Designing an antibody Fv against a DUF2835 protein

The target is a DUF2835 domain-containing protein from Gammaproteobacteria: MLNEVRFGLRISAEEYLRYYRGQARDALVTATDGRKVRFPAAALRRHVTREGISGFFVLRYDNRGKFHSLEREA

The starting Fv is: VH: QVQLQQSGPRLVRPSQTLSLTCAISGDSVSDPDAYWSWIRQSPSRGLEWLGRTSYLNQWKNDYAVSVKSRITVNPDTSRNQFTLQLNSVTPEDTALYYCAREILYYVPDRHYFDYWGQGTLVTVSS VL: QSALTQPASVSGSPGQSITISCTGTSSDIGRYNAVSWYQQHPDKAPKVLLYEVSKRPSGVSSRFSGSKSGNTASLTISGLQAEDQADYHCSSFAGNRQVVFGGGTKLTVL

In silico complex, binder last:
Amino acid sequence: MLNEVRFGLRISAEEYLRYYRGQARDALVTATDGRKVRFPAAALRRHVTREGISGFFVLRYDNRGKFHSLEREA
Amino acid sequence: QVQLQQSGPRLVRPSQTLSLTCAISGDSVSDPDAYWSWIRQSPSRGLEWLGRTSYLNQWKNDYAVSVKSRITVNPDTSRNQFTLQLNSVTPEDTALYYCAREILYYVPDRHYFDYWGQGTLVTVSS
Amino acid sequence: QSALTQPASVSGSPGQSITISCTGTSSDIGRYNAVSWYQQHPDKAPKVLLYEVSKRPSGVSSRFSGSKSGNTASLTISGLQAEDQADYHCSSFAGNRQVVFGGGTKLTVL
């Protein structure tokens, strides 16, 4: 069974390159509700464009908080 | 160890601005894993979260709905501290004010205040 | 966001177990596993006892335990001791960047 959390991201290309690209560790981002969300930085890579990352996302994780997926919703 | 040391005046007249400072040792006000919050306590309402400042690539402030129009929380990286300003105070703002380090993550869900300042009793009266 | 509801006071005798309730809504306690509990002795700052509903920080006695069902969280203190006499507060993340506290519970050890 997977839990879901939905949030907006707005990460500039500069911010992605500086803080998240090539990281083997967790990314730490701020969701639109103000909470920091921690998940593997690699999950951001498939969502990056020349303008960075912008949109609404669904994070899925298990009951122990282990990351499953990060998918664009819109 | 993280320690929070508060300072500021203890008596404020109505309509003036209440200002308090929280100095941090053992951590940084720009620590991306932390939020820096103000909380007050009164006999009639108990503990009440007022607002926070935090840093992740940029500064972000969040304020309780009840005080949003009157509150500002400001970080100061050069002095490693953060301040509370509450404008246009009334006697109902009389309370014991605390600063605290706040831990808030969504995955895993995690929210608590692990280090607190010593408290500053602020009286608002004529 | 609505405040969390706690009983104003509870009492117990040394050696007994007591439970303090903290009731919120589906927008706070019912939605998040982000309940925390604080012990506050007179003239002292609050000290965290539990976070994430039931987890104890290092140095907190295993006599303190927590649980949650629906919109209600509970703090249980087993083996009640005189030094447990204090105020107890619950807190929860409430979404929309808000945090709510309960009104506090005064525990008297008789």

The site centres on the target strand G34–R38, which carries the basic residues R35, K36 and R38. The Fv also reaches the target's L28–T30 strand, hydrophobic L59 and Y61, and helical E15 and Y20. Binder residues are labelled VH or VL, and numbering runs sequentially along each chain.

Every structure and effect described here comes from computational prediction, not measurement. Each trial alters the reference, meaning the best design so far, and its substitutions are kept only if it improves on that design.

1. Q: VH D33 forms a salt bridge with target R38, and VH Y35 hydrogen-bonds to the target's G34 and K36 backbone. VH Y106 contacts target V5, R35 and K36, while VL Y32 grazes target R35. What is VH D33S+Y35R+Y106D with VL Y32K likely to do to binding? A: Likely diminish it. No reliable pose emerges, but removing a salt bridge and adding positive charges near a basic strand may both hurt.

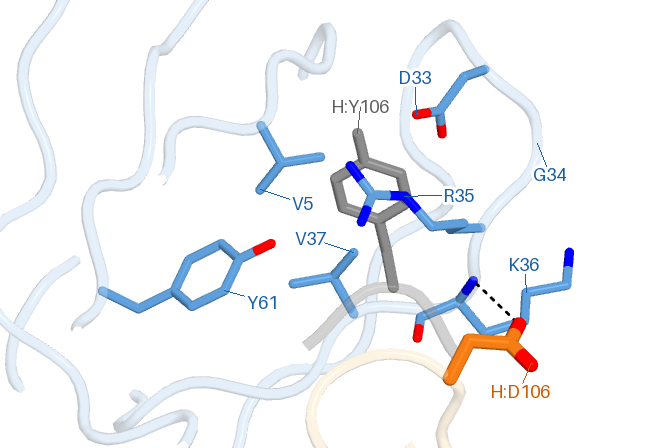
VH Y106D near target V5, R35 and K36, with the old side chain gray, the new one orange and target residues blue. Throughout, dashed lines are the polar contacts of just the one model drawn; the text goes by what most predictions agree on, which may be fewer bonds.

2. Q: VH V107 rests against target L59 and Y61, VH D33 pairs with target R38, and VH S54 and VL Y32 skim the basic strand. After VH D33Y+S54N+V107Y with VL Y32F, does predicted binding go down? A: Yes, it goes down. The new contacts are uncertain; the salt bridge cannot persist, and tyrosine may be too bulky at VH 107.

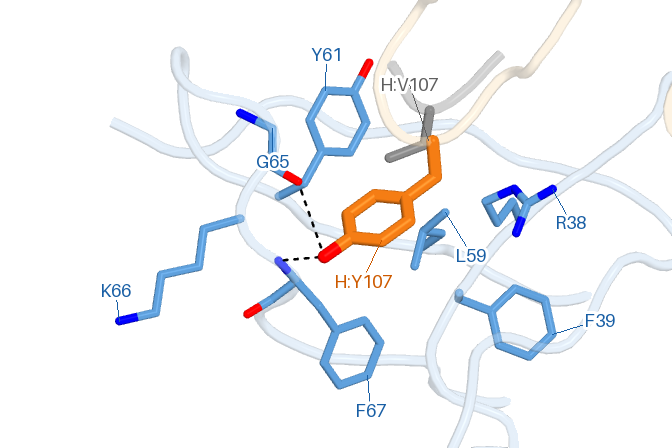
VH V107Y near target L59, Y61 and G65.

3. Q: VH Y106 lies against target V5 and R35, whereas VH D109 has no consistent partner. Does VH Y106H+D109Y weaken or strengthen binding? A: It is predicted to weaken it. The Fv cannot be placed with confidence, though losing an acid might reduce attraction to this basic site.

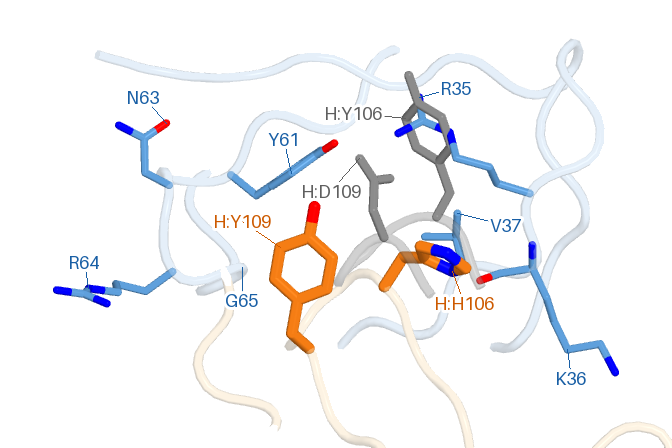
VH Y106H+D109Y near target R35, V37 and Y61.

4. Q: VH L56 covers target L28–T30 and K36, and VH Y105 contacts target L28, K36 and R38. Target R35 meets VH L104 and, faintly, VL Y32. Does VH L56F+L104I+Y105M with VL Y32N make the association less stable? A: Yes, the modelled association is less stable. Its geometry is unresolved, but the VH replacements are all hydrophobic, so shape may matter as well as oiliness.

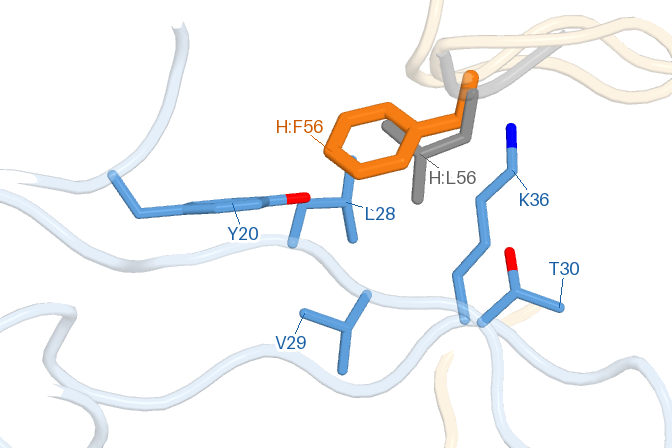
VH L56F, overlaid on the reference pose, near target L28, V29 and T30.

5. Q: VH N57 hydrogen-bonds to target E15 and Y20, VH L56 covers target L28–T30, VH K60 meets target T30, and VH D31 brushes target K36. Is VH D31N+L56G+N57R+K60R a tighter or looser binder than the reference? A: Looser, by prediction. No dependable pose shows why, although glycine plausibly costs the packing that leucine supplies.

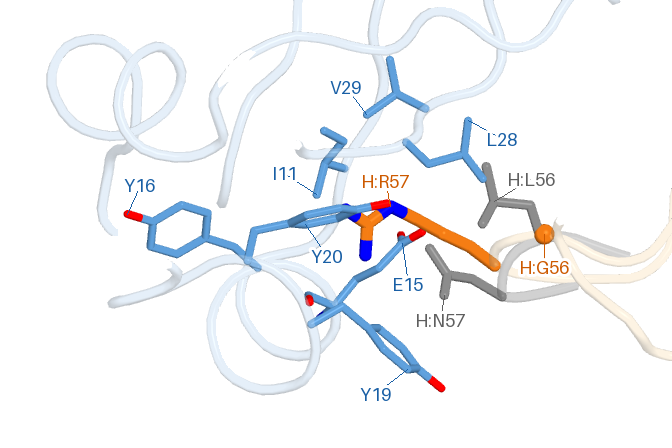
VH L56G+N57R, overlaid on the reference pose, near target E15, Y20 and L28.

6. Q: VH D33 pairs with target R38, VH Y106 and VL F93 lean on target R35, and VL N96 just reaches target D33. What is VH D33S+Y106F with VL F93Y+N96K likely to do to binding? A: Likely reduce it. The arrangement is unclear, but the aromatic swaps are conservative, making the lost salt bridge a reasonable suspect.

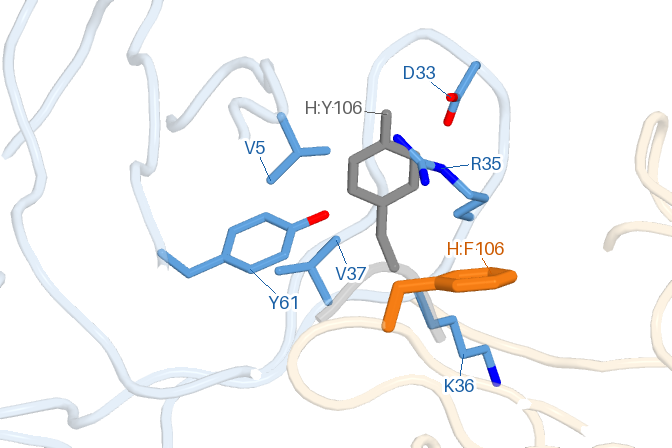
VH Y106F near target V5, R35 and Y61.

7. Q: VH Y35 hydrogen-bonds to the target's G34 and K36 backbone, and VH L56 sits on target L28–T30. Does computed binding fall after VH Y35S+L56D? A: Yes, it falls, and the pose is uncertain. Serine is probably too short to reach that backbone, while aspartate would put a charge against nonpolar side chains.

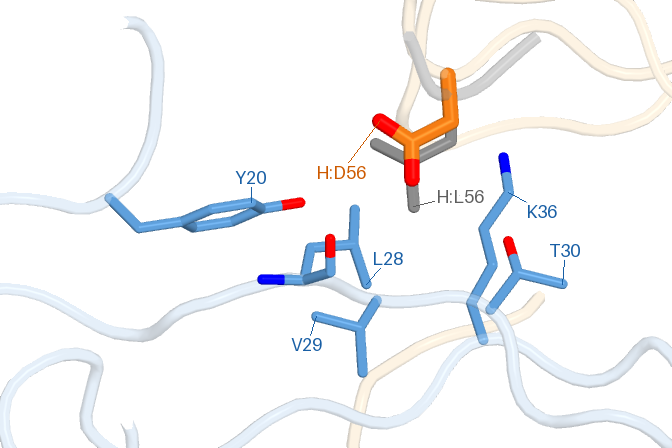
VH L56D, overlaid on the reference pose, near target L28, V29 and K36.

8. Q: VH D31 only brushes target K36, and VH D109 makes no lasting contact. Does VH D31Q+D109Q weaken or strengthen binding? A: It weakens predicted binding, leaving no trustworthy pose. Direct contacts do not explain this; removing two negative charges may lessen longer-range attraction to the basic strand.

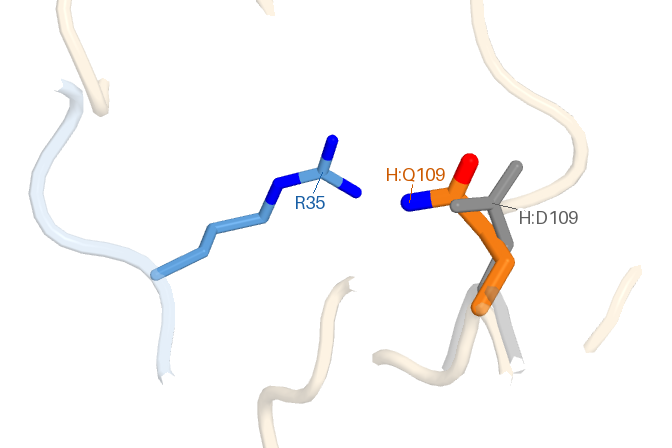
VH D109Q, overlaid on the reference pose, near target R35.

9. Q: Target K36 is grazed by VH D31 and hydrogen-bonded by the VH P32 backbone. VH N57 contacts target E15, Y19 and Y20, and VH V107 meets target L59 and Y61. Does VH D31N+P32E+N57R+V107I make the association less stable? A: No, it is predicted to become more stable, and this variant becomes the reference. VH N31 and E32 keep their predecessors' contacts, VH R57 hydrogen-bonds to the target L28 backbone, and VH I107 lies against target Y61 and G65. VH L104 gains a backbone-to-backbone hydrogen bond with target K36, VH Y106 reaches target Y61, and VL F93 reaches target D33. Meanwhile VH L56, K60 and Y105 lose contacts with target K36, T30 and R38, respectively. Better backbone bonding may outweigh those losses, but no single substitution can be credited.

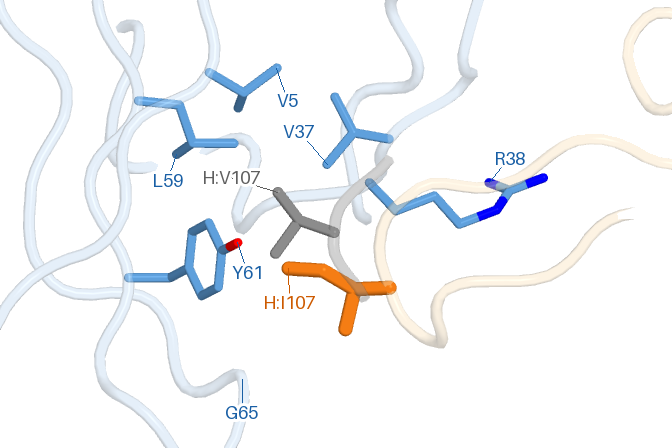
VH V107I near target L59, Y61 and G65.

10. Q: In this reference, the VH E32 backbone bonds to target K36, and VL Y32 rests on target R35. Is VH E32Y with VL Y32E a tighter or looser binder? A: Far looser, by prediction, with no settled pose. An acid near target R35 may be a poor replacement for an aromatic ring, and VH also loses a negative charge.

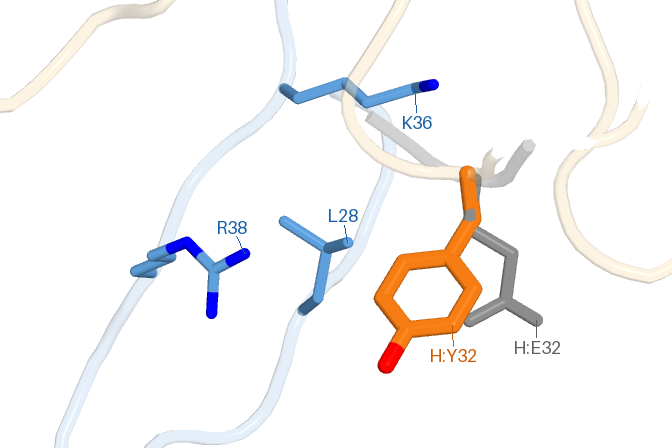
VH E32Y near target L28, K36 and R38.

11. Q: VH D33 forms a salt bridge with target R38, and VH D109 now forms one with target R35. What is VH D33G+D109N likely to do to binding? A: Likely diminish it greatly. The new contacts are unknown, but neither replacement is charged, so broken ion pairs are the probable cause.

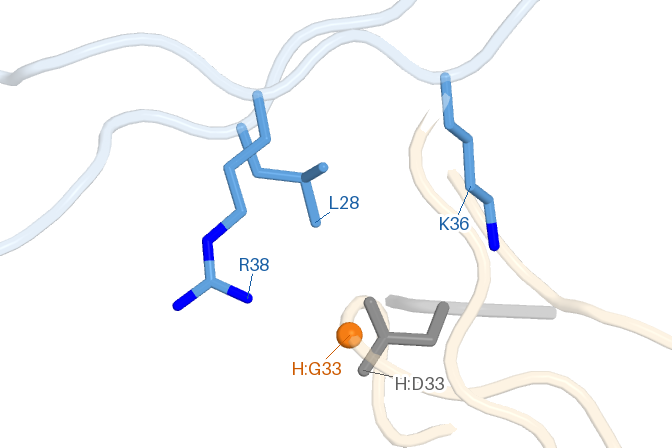
VH D33G near target K36 and R38.

12. Q: VH Y35 and Y106 both hydrogen-bond to the target K36 backbone, VH L56 covers target L28 and V29, and VL R97 bonds to the target's T32 and D33 backbone. After VH Y35D+L56V+Y106P with VL R97I, does predicted binding drop? A: Yes, sharply, and placement becomes unreliable. Proline lacks a backbone NH and isoleucine's side chain cannot hydrogen-bond, so either could disrupt this network.

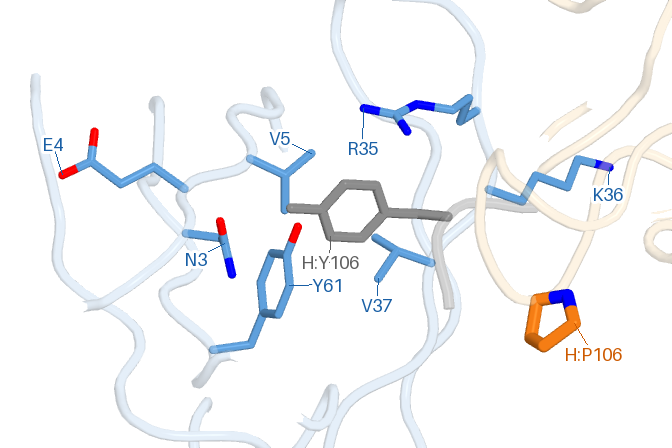
VH Y106P, overlaid on the reference pose, near target R35, K36 and V37.

13. Q: VH Y55 scarcely reaches target K36, while VL Y32 lies against target R35. Does VH Y55H with VL Y32T weaken or strengthen binding? A: It greatly weakens modelled binding, with no clear pose. As in trial 10, losing the ring beside target R35 may matter, though an effect on the VH loop's shape is also possible.

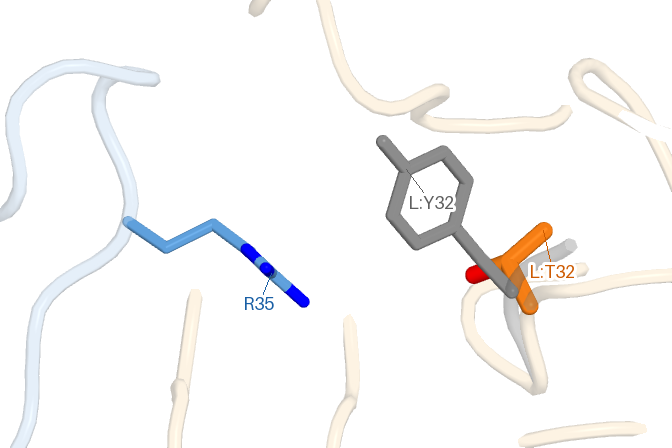
VL Y32T, overlaid on the reference pose, near target R35.

14. Q: VH L104 contacts target R35 and K36, VH N31 skims target K36, VH R57 bonds to target L28, and VH I107 meets target Y61 and G65. Does VH N31D+R57N+L104G+I107V destabilize the association? A: Yes, it is predicted to be far less stable. The contacts are unresolved. Undoing three substitutions from trial 9 may contribute, as may losing leucine's packing against target R35.

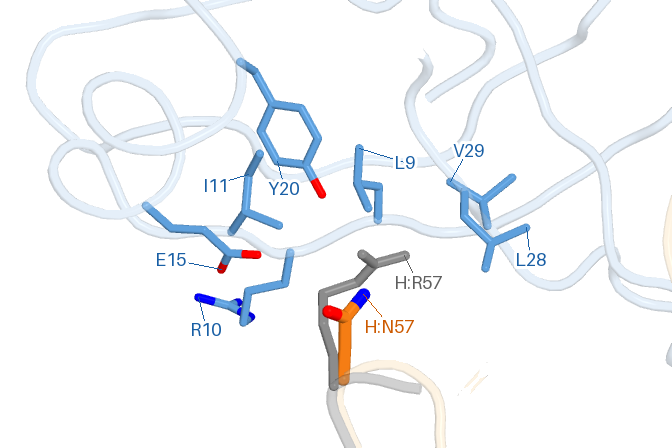
VH R57N, overlaid on the reference pose, near target E15, Y20 and L28.

15. Q: VH Y35 and Y105 press on target K36, VH L56 covers target L28 and V29, and VL R97 holds target T32–G34. Is VH Y35K+L56F+Y105F with VL R97K tighter or looser than the reference? A: It is expected to be much looser, and its pose is doubtful. Lysine at VH 35 may repel target K36, and at VL 97 it offers fewer hydrogen-bonding options than arginine.

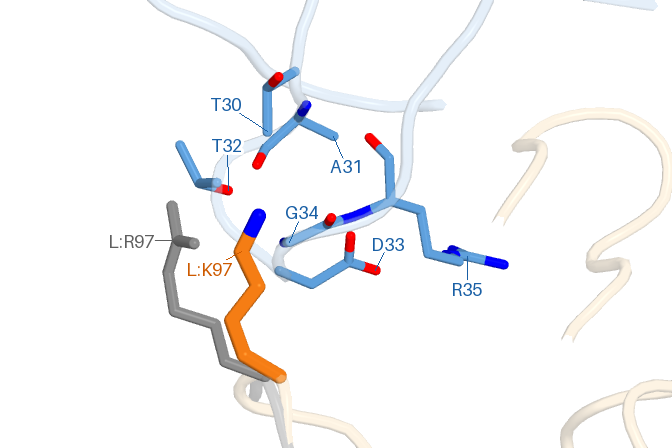
VL R97K, overlaid on the reference pose, near target T32, D33 and G34.

16. Q: VH L56 meets target L28 and V29, VH I107 meets target Y61 and G65, VL F93 covers target D33 and R35, and VL N96 grazes target D33. What is VH L56M+I107Y with VL F93N+N96Y likely to do to binding? A: Likely reduce it severely. No firm pose emerges; crowding at VH 107 and lost aromatic packing at VL 93 are both plausible.

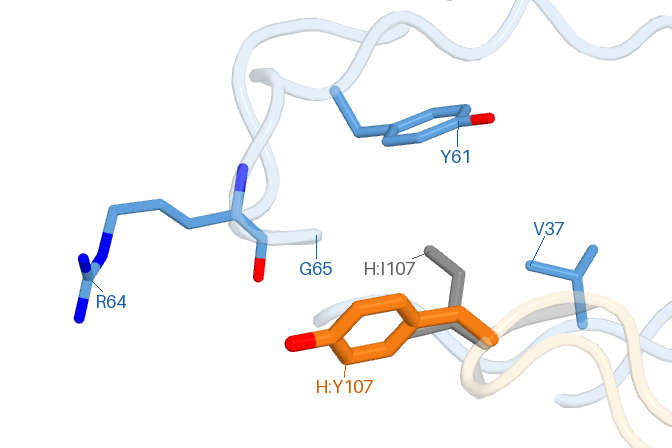
VH I107Y, overlaid on the reference pose, near target V37, Y61 and G65.

17. Q: VH Y106 contacts target V5, R35, V37 and Y61 and pairs backbone to backbone with target K36. VH I103 has no regular target partner. After VH I103V+Y106G, does predicted binding go down? A: No, it rises greatly, and this variant becomes the reference. VH G106 keeps only the backbone bond, VH V103 still has no partner, and VH L56 regains packing against target K36. The contacts alone do not explain so large a gain. Glycine may relieve strain and let the loop fit the strand better, although VH I103V could contribute.

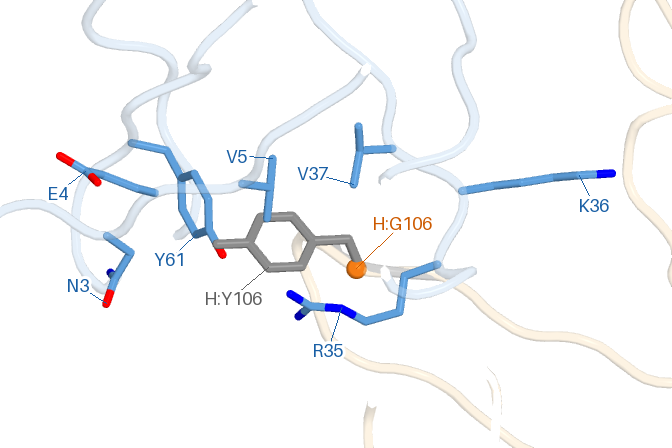
VH Y106G near target V5, K36, V37 and Y61.

18. Q: VH Y105 rests on target K36, whose backbone pairs with VH G106. Does VH Y105F+G106L weaken or strengthen binding? A: It is predicted to weaken it greatly, and the pose becomes uncertain. Restoring a side chain at VH 106 may crowd or strain the loop, though the missing VH Y105 hydroxyl could also matter.

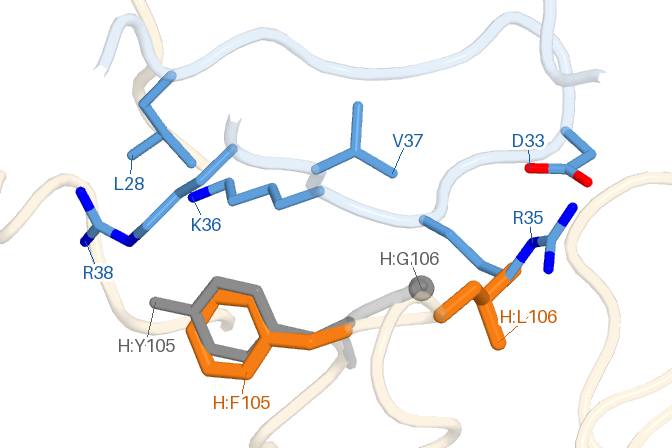
VH Y105F+G106L, overlaid on the reference pose, near target R35, K36 and R38.

The best design comes from trial 17 and carries VH D31N+P32E+N57R+I103V+Y106G+V107I, with VL unchanged. It has a confidently modelled interface and is predicted to bind far better than the start.

Its sequence is: VH: QVQLQQSGPRLVRPSQTLSLTCAISGDSVSNEDAYWSWIRQSPSRGLEWLGRTSYLRQWKNDYAVSVKSRITVNPDTSRNQFTLQLNSVTPEDTALYYCAREVLYGIPDRHYFDYWGQGTLVTVSS VL: QSALTQPASVSGSPGQSITISCTGTSSDIGRYNAVSWYQQHPDKAPKVLLYEVSKRPSGVSSRFSGSKSGNTASLTISGLQAEDQADYHCSSFAGNRQVVFGGGTKLTVL

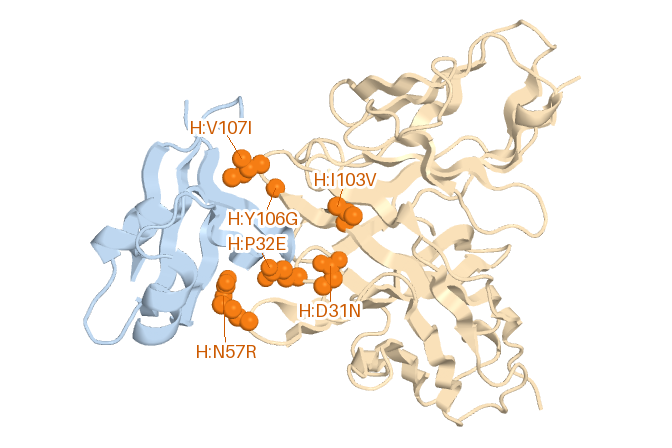
The final complex, with the target pale blue, the binder pale orange and side chains that differ from the start as orange spheres.

The predictions favor a binder that grips the target's backbone around G34–K36. VH L104 and G106 pair with the target K36 backbone, and VH Y35 bonds to that of target G34. Acids at VH 33 and 109 meet target R38 and R35, respectively. Aromatic rings cover the long basic side chains: VH Y35 and Y105 on target K36, and VL Y32 and F93 on target R35.

Around this core, they favor aliphatic side chains, with VH L56 on target L28 and V29, and VH I107 on target V37, Y61 and G65. Arginines at VH 57 and VL 97 reach the target backbone at L28 and T32.

Because every trial combines substitutions, rules for single positions remain inferences. With that caution, the predictions favor keeping glycine at VH 106 and avoiding tyrosine at VH 107, replacements for VH Y35 or L56, and loss of the salt-bridging acids or the VL rings beside target R35.